Engineer: The target is the DUF3052 domain-containing protein, with this sequence: MATSTDPRDAERTQGAEKLGFEPGHVIQEFGFDDDVDYDLRTAIEDLTGTELVDEDFDDVTDGVIVWFRDGEGDLTDTLVDVQTVLDEGGPIWVLTPKPGREGHVGHNDIQEASTTAGLHATSTFPVAPDWSATKLGTRGRGK

The starting minibinder is: SRREERRRARALVRAMKAAFRAGLYSGEEKQRLIDEFHRALQERGFLPNFALELRRWLERAAQ

Co-folded model of the target and the binder:
């Protein structure tokens, strides 16, 4: 069966891989709306073998993705809420529109909200045509 | 607005999930409600991927 070799599909595959989720991980999704990148979601689900679970999933998860757009609520409050659902040490990824797109959230704003929520923003990279991902964690920087 | 309609649809899904967890419906009743909800979203012109994902949320809660 032939598949598209669209460069945008390669970006999503590489982006999903960089999120570092593992087979069997249960990943909770916050901020779902019709502007999310559905092919990126599929790429993540392909890597984990599990469907993404929604905001009111009532069990412990291995990681979180948060679709966040400037002007859509309070990032700090969202980060506090998502920490309650993680198994210890699981990553939080904040997905924001790329620079120049509507709803873009500046790096300093992500850093400030993260620090206020007791987290640290460590790395940012593109994951989809319109989206960048920033990793947040509670552990100190590596070496 | 379309944004408000999506918000209401998500809120209804949350309410339906709570009702499912409270044991208010049989498995057959849950499935009929899910089918009716999905059909209503399609008739109101919600994007297919959005409507399908909300259906998946309900199906997981109905298990």
């Amino acid at each position: 069966m032939a598949t598209s070799t669209d460069p945008r599909d390669a970006e999503r595959t590489q982006g999903a891989e960089k999120l570092g989720f593992e087979p069997g991980h249960v990943i909770q999704e916050f901020g779902f709306d019709d502007d999310v990148d559905y092919d990126l979601r599929t790429a993540i689900e392909d890597l984990t073998g599990t469907e993404l679970v929604d905001e009111d999933f009532d069990d412990v998860t291995d990681g979180v993705i948060v679709w966040f757009r400037d002007g859509e609520g309070d990032l700090t409050d969202t980060l506090v809420d998502v920490q309650t659902v993680l198994d210890e040490g699981g990553p939080i990824w904040v997905l924001t529109p790329k620079p120049g797109r509507e709803g873009h959230v500046g790096h300093n704003d992500i850093q400030e909200a993260s620090t206020t929520a007791g987290l640290h923003a460590t790395s940012t990279f593109p994951v989809a045509p319109d989206w960048s991902a920033t990793k947040l964690g509670t552990r100190g920087r590596g070496k | 607005s379309r944004r408000e309609e999506r918000r209401r649809a998500r809120a209804l899904v949350r309410a339906m999930k709570a009702a499912f967890r409270a044991g208010l419906y049989s498995g057959e009743e849950k499935q009929r409600l899910i089918d009716e909800f999905h059909r209503a979203l399609q008739e109101r012109g919600f994007l297919p991927n959005f409507a399908l994902e909300l259906r998946r949320w309900l199906e997981r809660a109905a298990q």

Analyst: All structures and binding effects here are computed predictions; nothing is measured.

Engineer: Is R10A/R60H expected to increase the binder's affinity for the target?

Analyst: No, a large decrease is expected, so the starting design remains the baseline. Binder Arg10 forms a salt bridge with target Asp33, while binder Arg60 pairs with target Glu51 and hydrogen-bonds to the Leu52 backbone. The variant cannot be placed reliably. Losing positive charge against this acidic surface may explain that, but neither replacement is isolated.

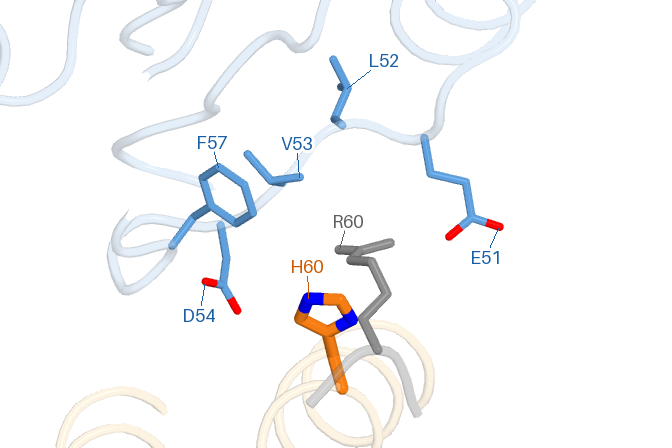
R60H near target Glu51, Leu52 and Asp54, with the old side chain gray, the new one orange and target residues blue. Here and below, any dashes link polar atoms that lie close in one sampled model; a bond that most other predictions lack is treated as absent in the text.

Engineer: Does the E43R variant retain less affinity than the baseline?

Analyst: No, it is predicted to retain about the same, and is not adopted. Neither side chain at this helix 2 position keeps contact with the target, probably why reversing the charge matters little.

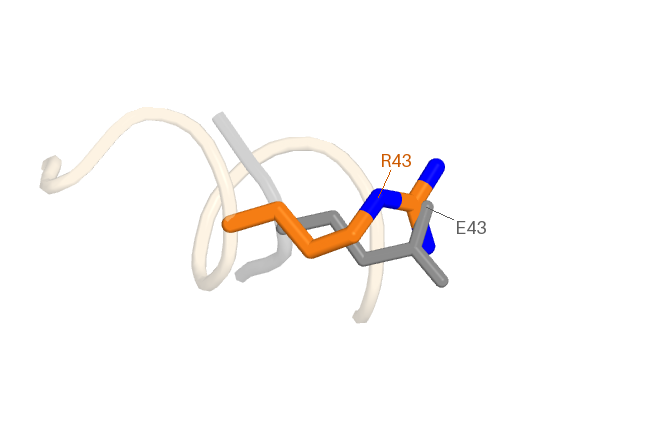
E43R, with no target residue close enough to draw.

Engineer: Does L33Y tend to improve or spoil binding?

Analyst: It seems to do neither in the predictions, so binder Leu33 stays. Leucine and tyrosine here in helix 2 both lack a lasting target contact. Binder Arg6 loses its salt bridge to target Asp34, apparently at little cost.

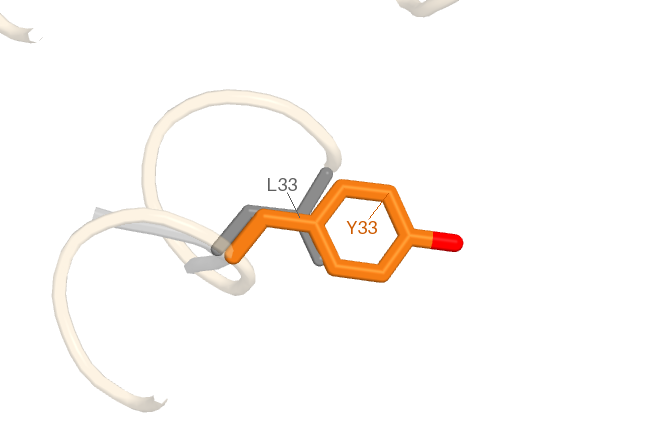
L33Y, with no target residue within drawing range.

Engineer: Estimate whether N49D improves, impairs or maintains binding.

Analyst: It likely maintains predicted binding, and the baseline stands. In helix 3, binder Asn49 rests against target Tyr38, and the similarly sized aspartate does likewise, so negative charge seems tolerated here.

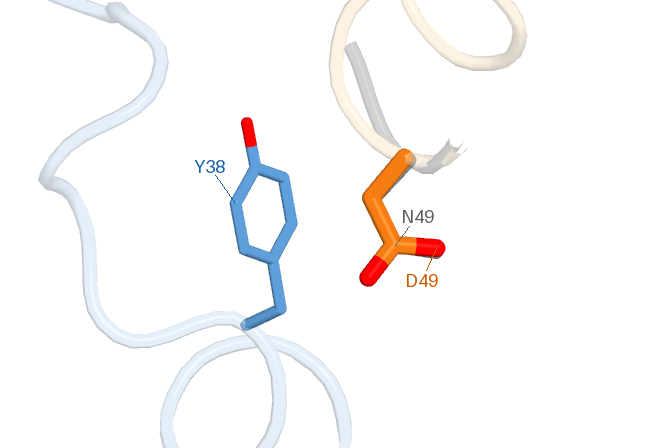
N49D beside target Tyr38.

Engineer: Is K17L expected to increase affinity?

Analyst: No, a large decrease is expected, and the variant is dropped. Binder Lys17 in helix 1 forms salt bridges with target Asp54 and Asp56; with leucine, no dependable binding arrangement emerges. A bulky hydrophobic group may suit those carboxylates poorly, so this does not prove the bridges themselves are needed.

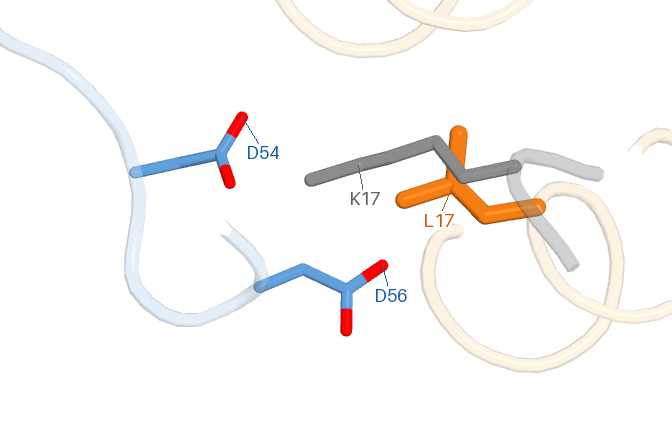
K17L near target Asp54 and Asp56.

Engineer: Does L12R/E53D retain less affinity than the baseline?

Analyst: Yes, far less by prediction, so neither replacement is kept. Binder Leu12 has no stable target contact, whereas binder Glu53 lies against target Phe32 and pairs with target Arg41. The variant's placement is uncertain. The shorter aspartate might not reach Arg41, though the new arginine could also be responsible.

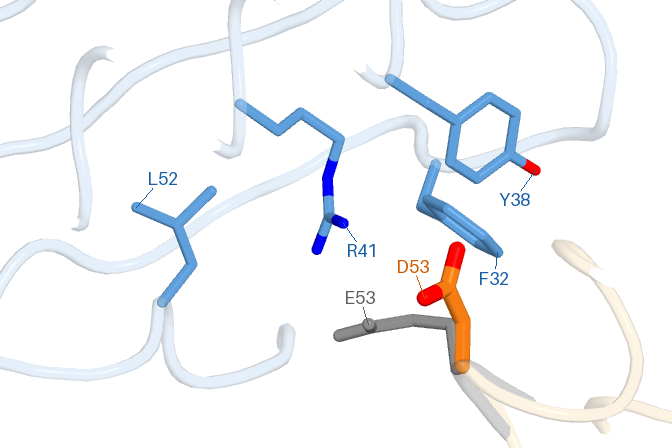
E53D laid onto the earlier design's pose, near target Phe32, Tyr38 and Arg41.

Engineer: Tell me whether R10K/N49E tends to improve or spoil binding.

Analyst: It improves predicted binding greatly and becomes the baseline. Binder Lys10 hydrogen-bonds to the backbone of target Phe32, replacing arginine's salt bridge to Asp33. Binder Glu49 keeps the packing against target Tyr38. Elsewhere, binder Leu47 now meets Tyr38 too, and binder Arg60 gains a salt bridge to target Asp54. The interface may settle more snugly, but the credit belongs to the pair.

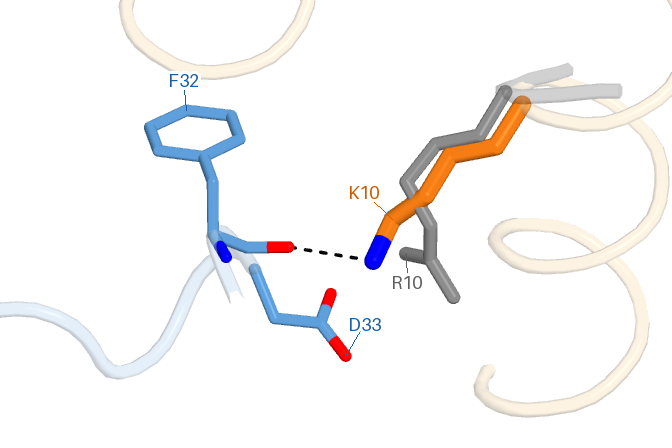
R10K near target Phe32 and Asp33.

Engineer: Estimate how K10R/F50Y affects binding.

Analyst: It likely impairs predicted binding, and is set aside. Binder Tyr50 lies against target Phe32, Asp33 and Asp34 just as phenylalanine does. Binder Arg10 trades the backbone hydrogen bond for the Asp33 salt bridge, and binder Arg60 loses its bridge to target Asp54. That points toward position 10 without isolating it.

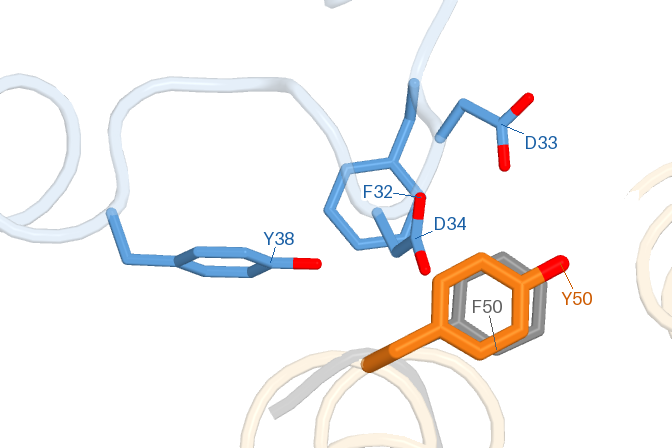
F50Y among target Phe32, Asp33, Asp34 and Tyr38.

Engineer: Is F50E expected to raise affinity?

Analyst: No, a steep fall is expected, so binder Phe50 stays. Its ring covers the target loop at Phe32, Asp33 and Asp34, and the variant has no trustworthy docking position. Glutamate probably both sacrifices aromatic packing and repels the aspartates.

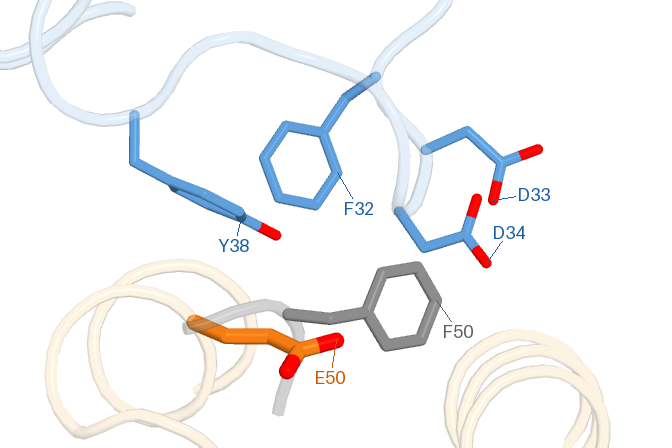
F50E near target Phe32, Asp33, Asp34 and Tyr38.

Engineer: Does K10L retain less affinity than the baseline?

Analyst: Yes, much less is predicted, so binder Lys10 stays. Leucine's side chain cannot donate a hydrogen bond to the backbone of target Phe32 and only grazes that residue. Binder Leu47 also loses contact with target Tyr38. Lysine's amino group therefore seems to help seat the binder.

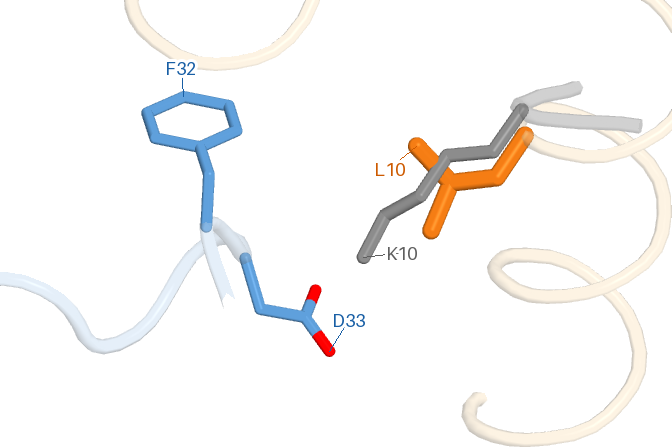
K10L beside target Phe32 and Asp33.

Engineer: Does R14L/F50Y tend to help or harm binding?

Analyst: Neither, according to the predictions, and the baseline holds. Binder Arg14 only brushes target Asp56, and leucine there finds no lasting partner. Binder Tyr50 preserves the ring's contacts. Tyrosine thus looks tolerable, suggesting that K10R drives the K10R/F50Y decline, although F50Y is not examined alone.

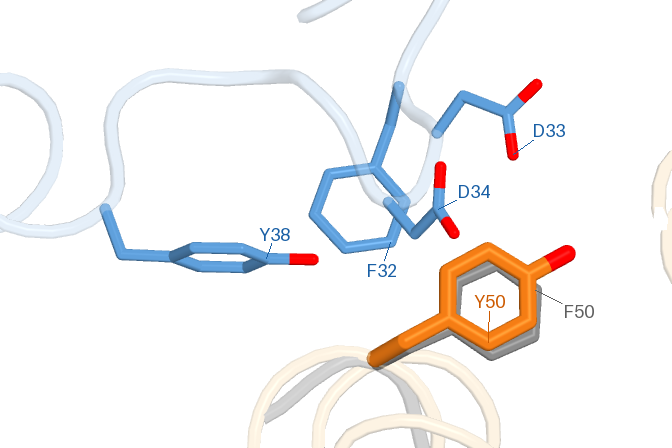
F50Y beside target Phe32, Asp33, Asp34 and Tyr38.

Engineer: Estimate whether R60L improves, impairs or maintains binding.

Analyst: It likely impairs modelled binding severely, and is discarded. In helix 3, binder Arg60 forms salt bridges with target Glu51 and Asp54, hydrogen-bonds to the Leu52 backbone and leans on Val53. Leucine keeps none of this, presumably lacking the reach and the charged, hydrogen-bonding tip. Binder Glu53 also stops packing against target Arg41.

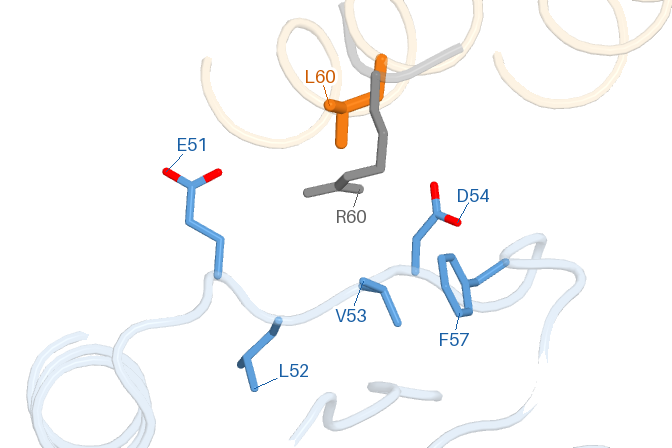
R60L near target Glu51, Leu52, Val53 and Asp54.

Engineer: Is F46M expected to increase affinity?

Analyst: Yes, an increase is expected, and Met46 joins the baseline. Neither phenylalanine nor methionine at this binder loop position touches the target consistently, so the contacts do not explain the gain.

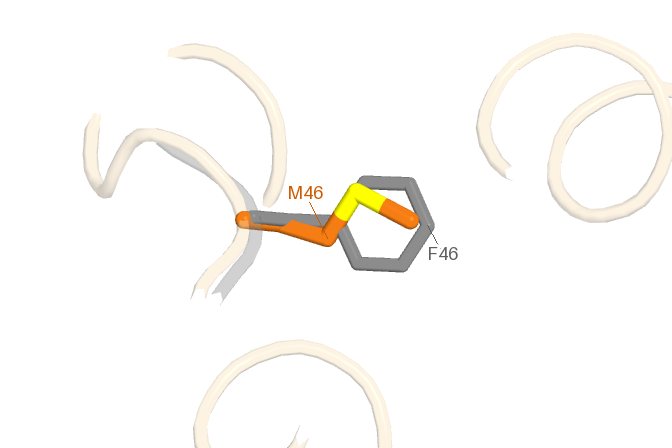
F46M, with no target residue near enough to show.

Engineer: Does R60Q retain less affinity than that baseline?

Analyst: Yes, it is computed to retain less, so binder Arg60 stays. Glutamine just skims target Val53, giving up the Glu51 salt bridge and the Leu52 backbone hydrogen bond. Polarity alone apparently cannot substitute for arginine's length and charge.

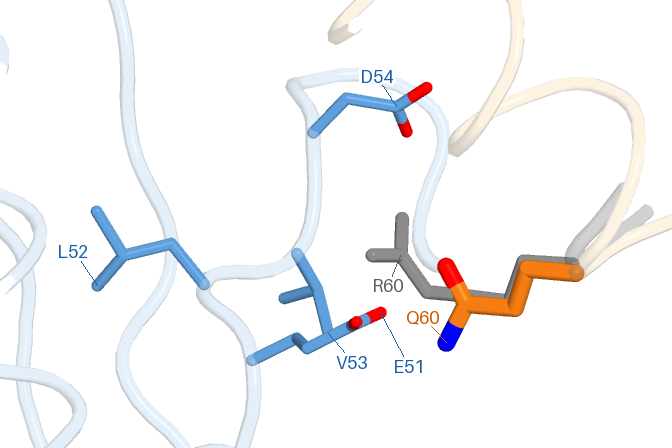
R60Q beside target Glu51, Leu52, Val53 and Asp54.

Engineer: Tell me whether E49I/L54H tends to improve or spoil binding.

Analyst: It spoils predicted binding badly and is not kept. Binder Glu49 sits against target Tyr38, and binder Leu54 against target Phe32; the variant's position cannot be established. Polar histidine may suit Phe32 poorly, or branched isoleucine may fit awkwardly by Tyr38. Their effects cannot be separated.

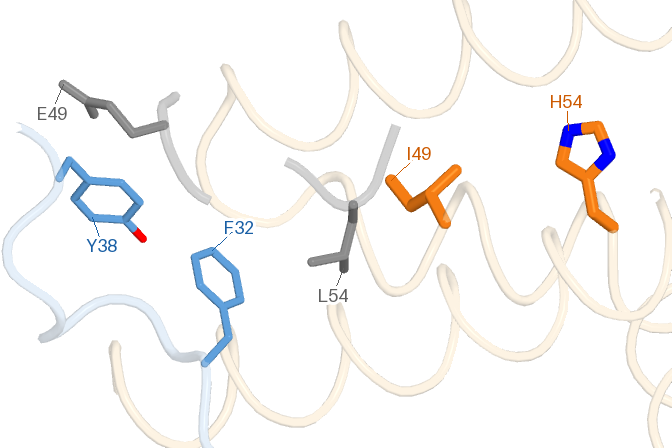
E49I/L54H laid onto the earlier design's pose, near target Phe32 and Tyr38.

Engineer: Estimate how A9L/L47S affects binding.

Analyst: It likely improves predicted binding, and both replacements enter the baseline. Binder position 9 has no persistent target contact before or after. In the binder loop, Ser47 hydrogen-bonds to target Asp34, replacing leucine's packing against Asp34 and Tyr38. The backbone of binder Phe50 gains a hydrogen bond to target Tyr38, while binder Arg6 loses its bridge to target Asp34 and binder Leu54 leaves target Phe32. A small hydroxyl-bearing side chain plausibly suits the carboxylate better, but A9L may contribute.

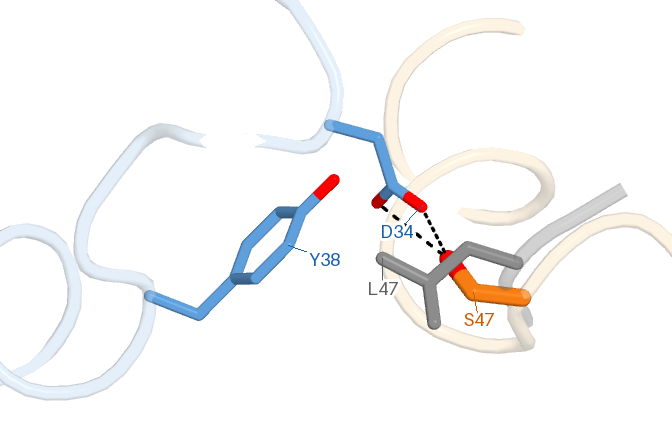
L47S near target Asp34 and Tyr38.

Engineer: Is K17A expected to increase affinity?

Analyst: Yes, an increase is expected, making this the baseline. Alanine gives up lysine's salt bridges to target Asp54 and Asp56, but binder Arg14 now pairs with target Glu55 and Asp56. Binder Arg56 also loses a bridge to target Glu45. Alanine may leave room for Arg14 where leucine does not, although K17L belongs to an earlier baseline.

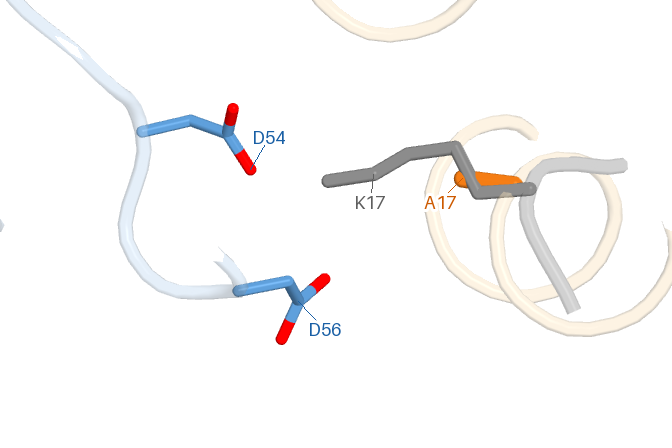
K17A beside target Asp54 and Asp56.

Engineer: Does S47L/E49N retain less affinity than the baseline?

Analyst: Yes, less is predicted, so these starting residues are not restored. Binder Leu47 touches target Asp34 without serine's hydrogen bond, while binder Asn49 still meets target Tyr38. The missing bond is a plausible cause, but either replacement could matter.

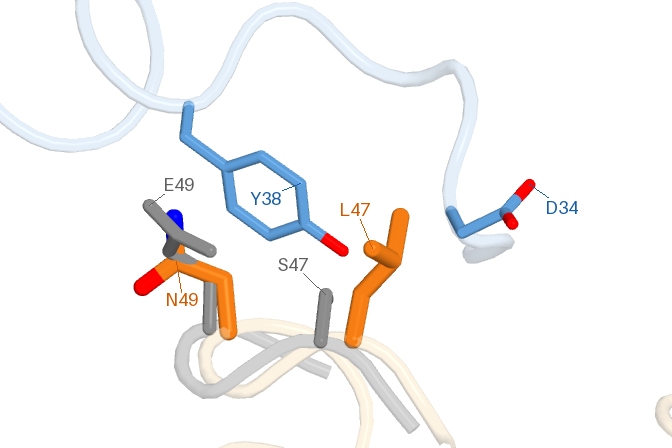
S47L/E49N near target Asp34 and Tyr38.

Engineer: Does S47P/E49A tend to improve or spoil binding?

Analyst: It spoils predicted binding by a wide margin, leaving the baseline unchanged. Binder Pro47 rests against target Asp34 without the hydrogen bond, and binder Ala49 still contacts target Tyr38. Proline may also constrain the loop, and alanine offers less packing surface; their shares are unknown.

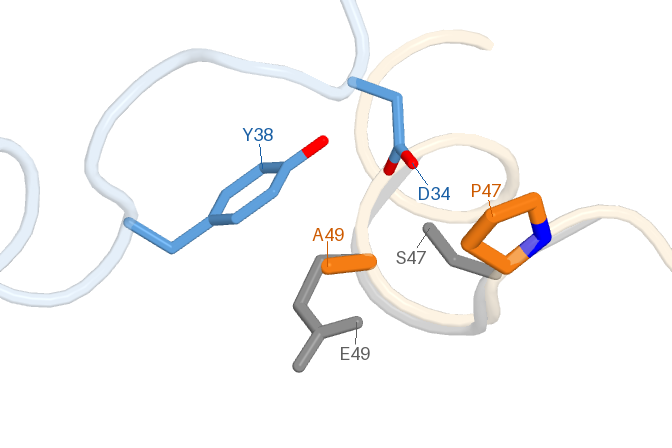
S47P/E49A beside target Asp34 and Tyr38.

Engineer: Which design is best overall?

Analyst: The one carrying A9L/R10K/K17A/F46M/L47S/N49E. It is predicted to bind far better than the start, with a confidently modelled interface. Its sequence is: SRREERRRLKALVRAMAAAFRAGLYSGEEKQRLIDEFHRALQERGMSPEFALELRRWLERAAQ

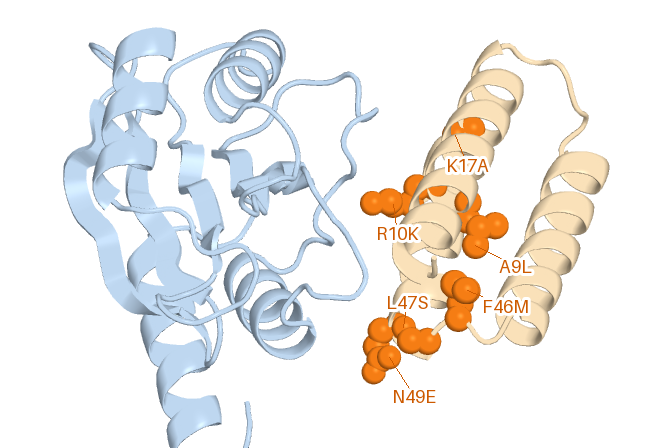
The whole final complex, with the target pale blue, the binder pale orange and side chains that differ from the start as orange spheres.

Engineer: What does this target want from a binder?

Analyst: The predictions favor aromatic packing around target Phe32, bordered by well-placed positive charges and hydrogen-bond donors. Binder Phe50 and Trp57 supply the rings; tyrosine appears acceptable at 50, and Trp57 is never varied. Binder position 60 favors arginine, reaching target Glu51, Asp54 and the Leu52 backbone, and position 10 favors lysine, bonding to the target's Phe32 backbone.

From paired replacements, the predictions also lean toward binder Ser47 by target Asp34, binder Glu49 against target Tyr38, and binder Glu53 opposite target Arg41. Binder Arg6, Arg14 and Arg56 add salt bridges to the acidic surface. Small alanine is favored at binder position 17, as is methionine at 46, though neither holds a target contact.

In the binder, the predictions argue against glutamate at 50, leucine at 10, 17 or 60, and glutamine at 60. Proline at 47, aspartate at 53 and histidine at 54 are suspect, though only seen in combinations. They do not favor preserving every salt bridge: variants that give up those at binder positions 10 and 17 can come out ahead when other polar contacts form.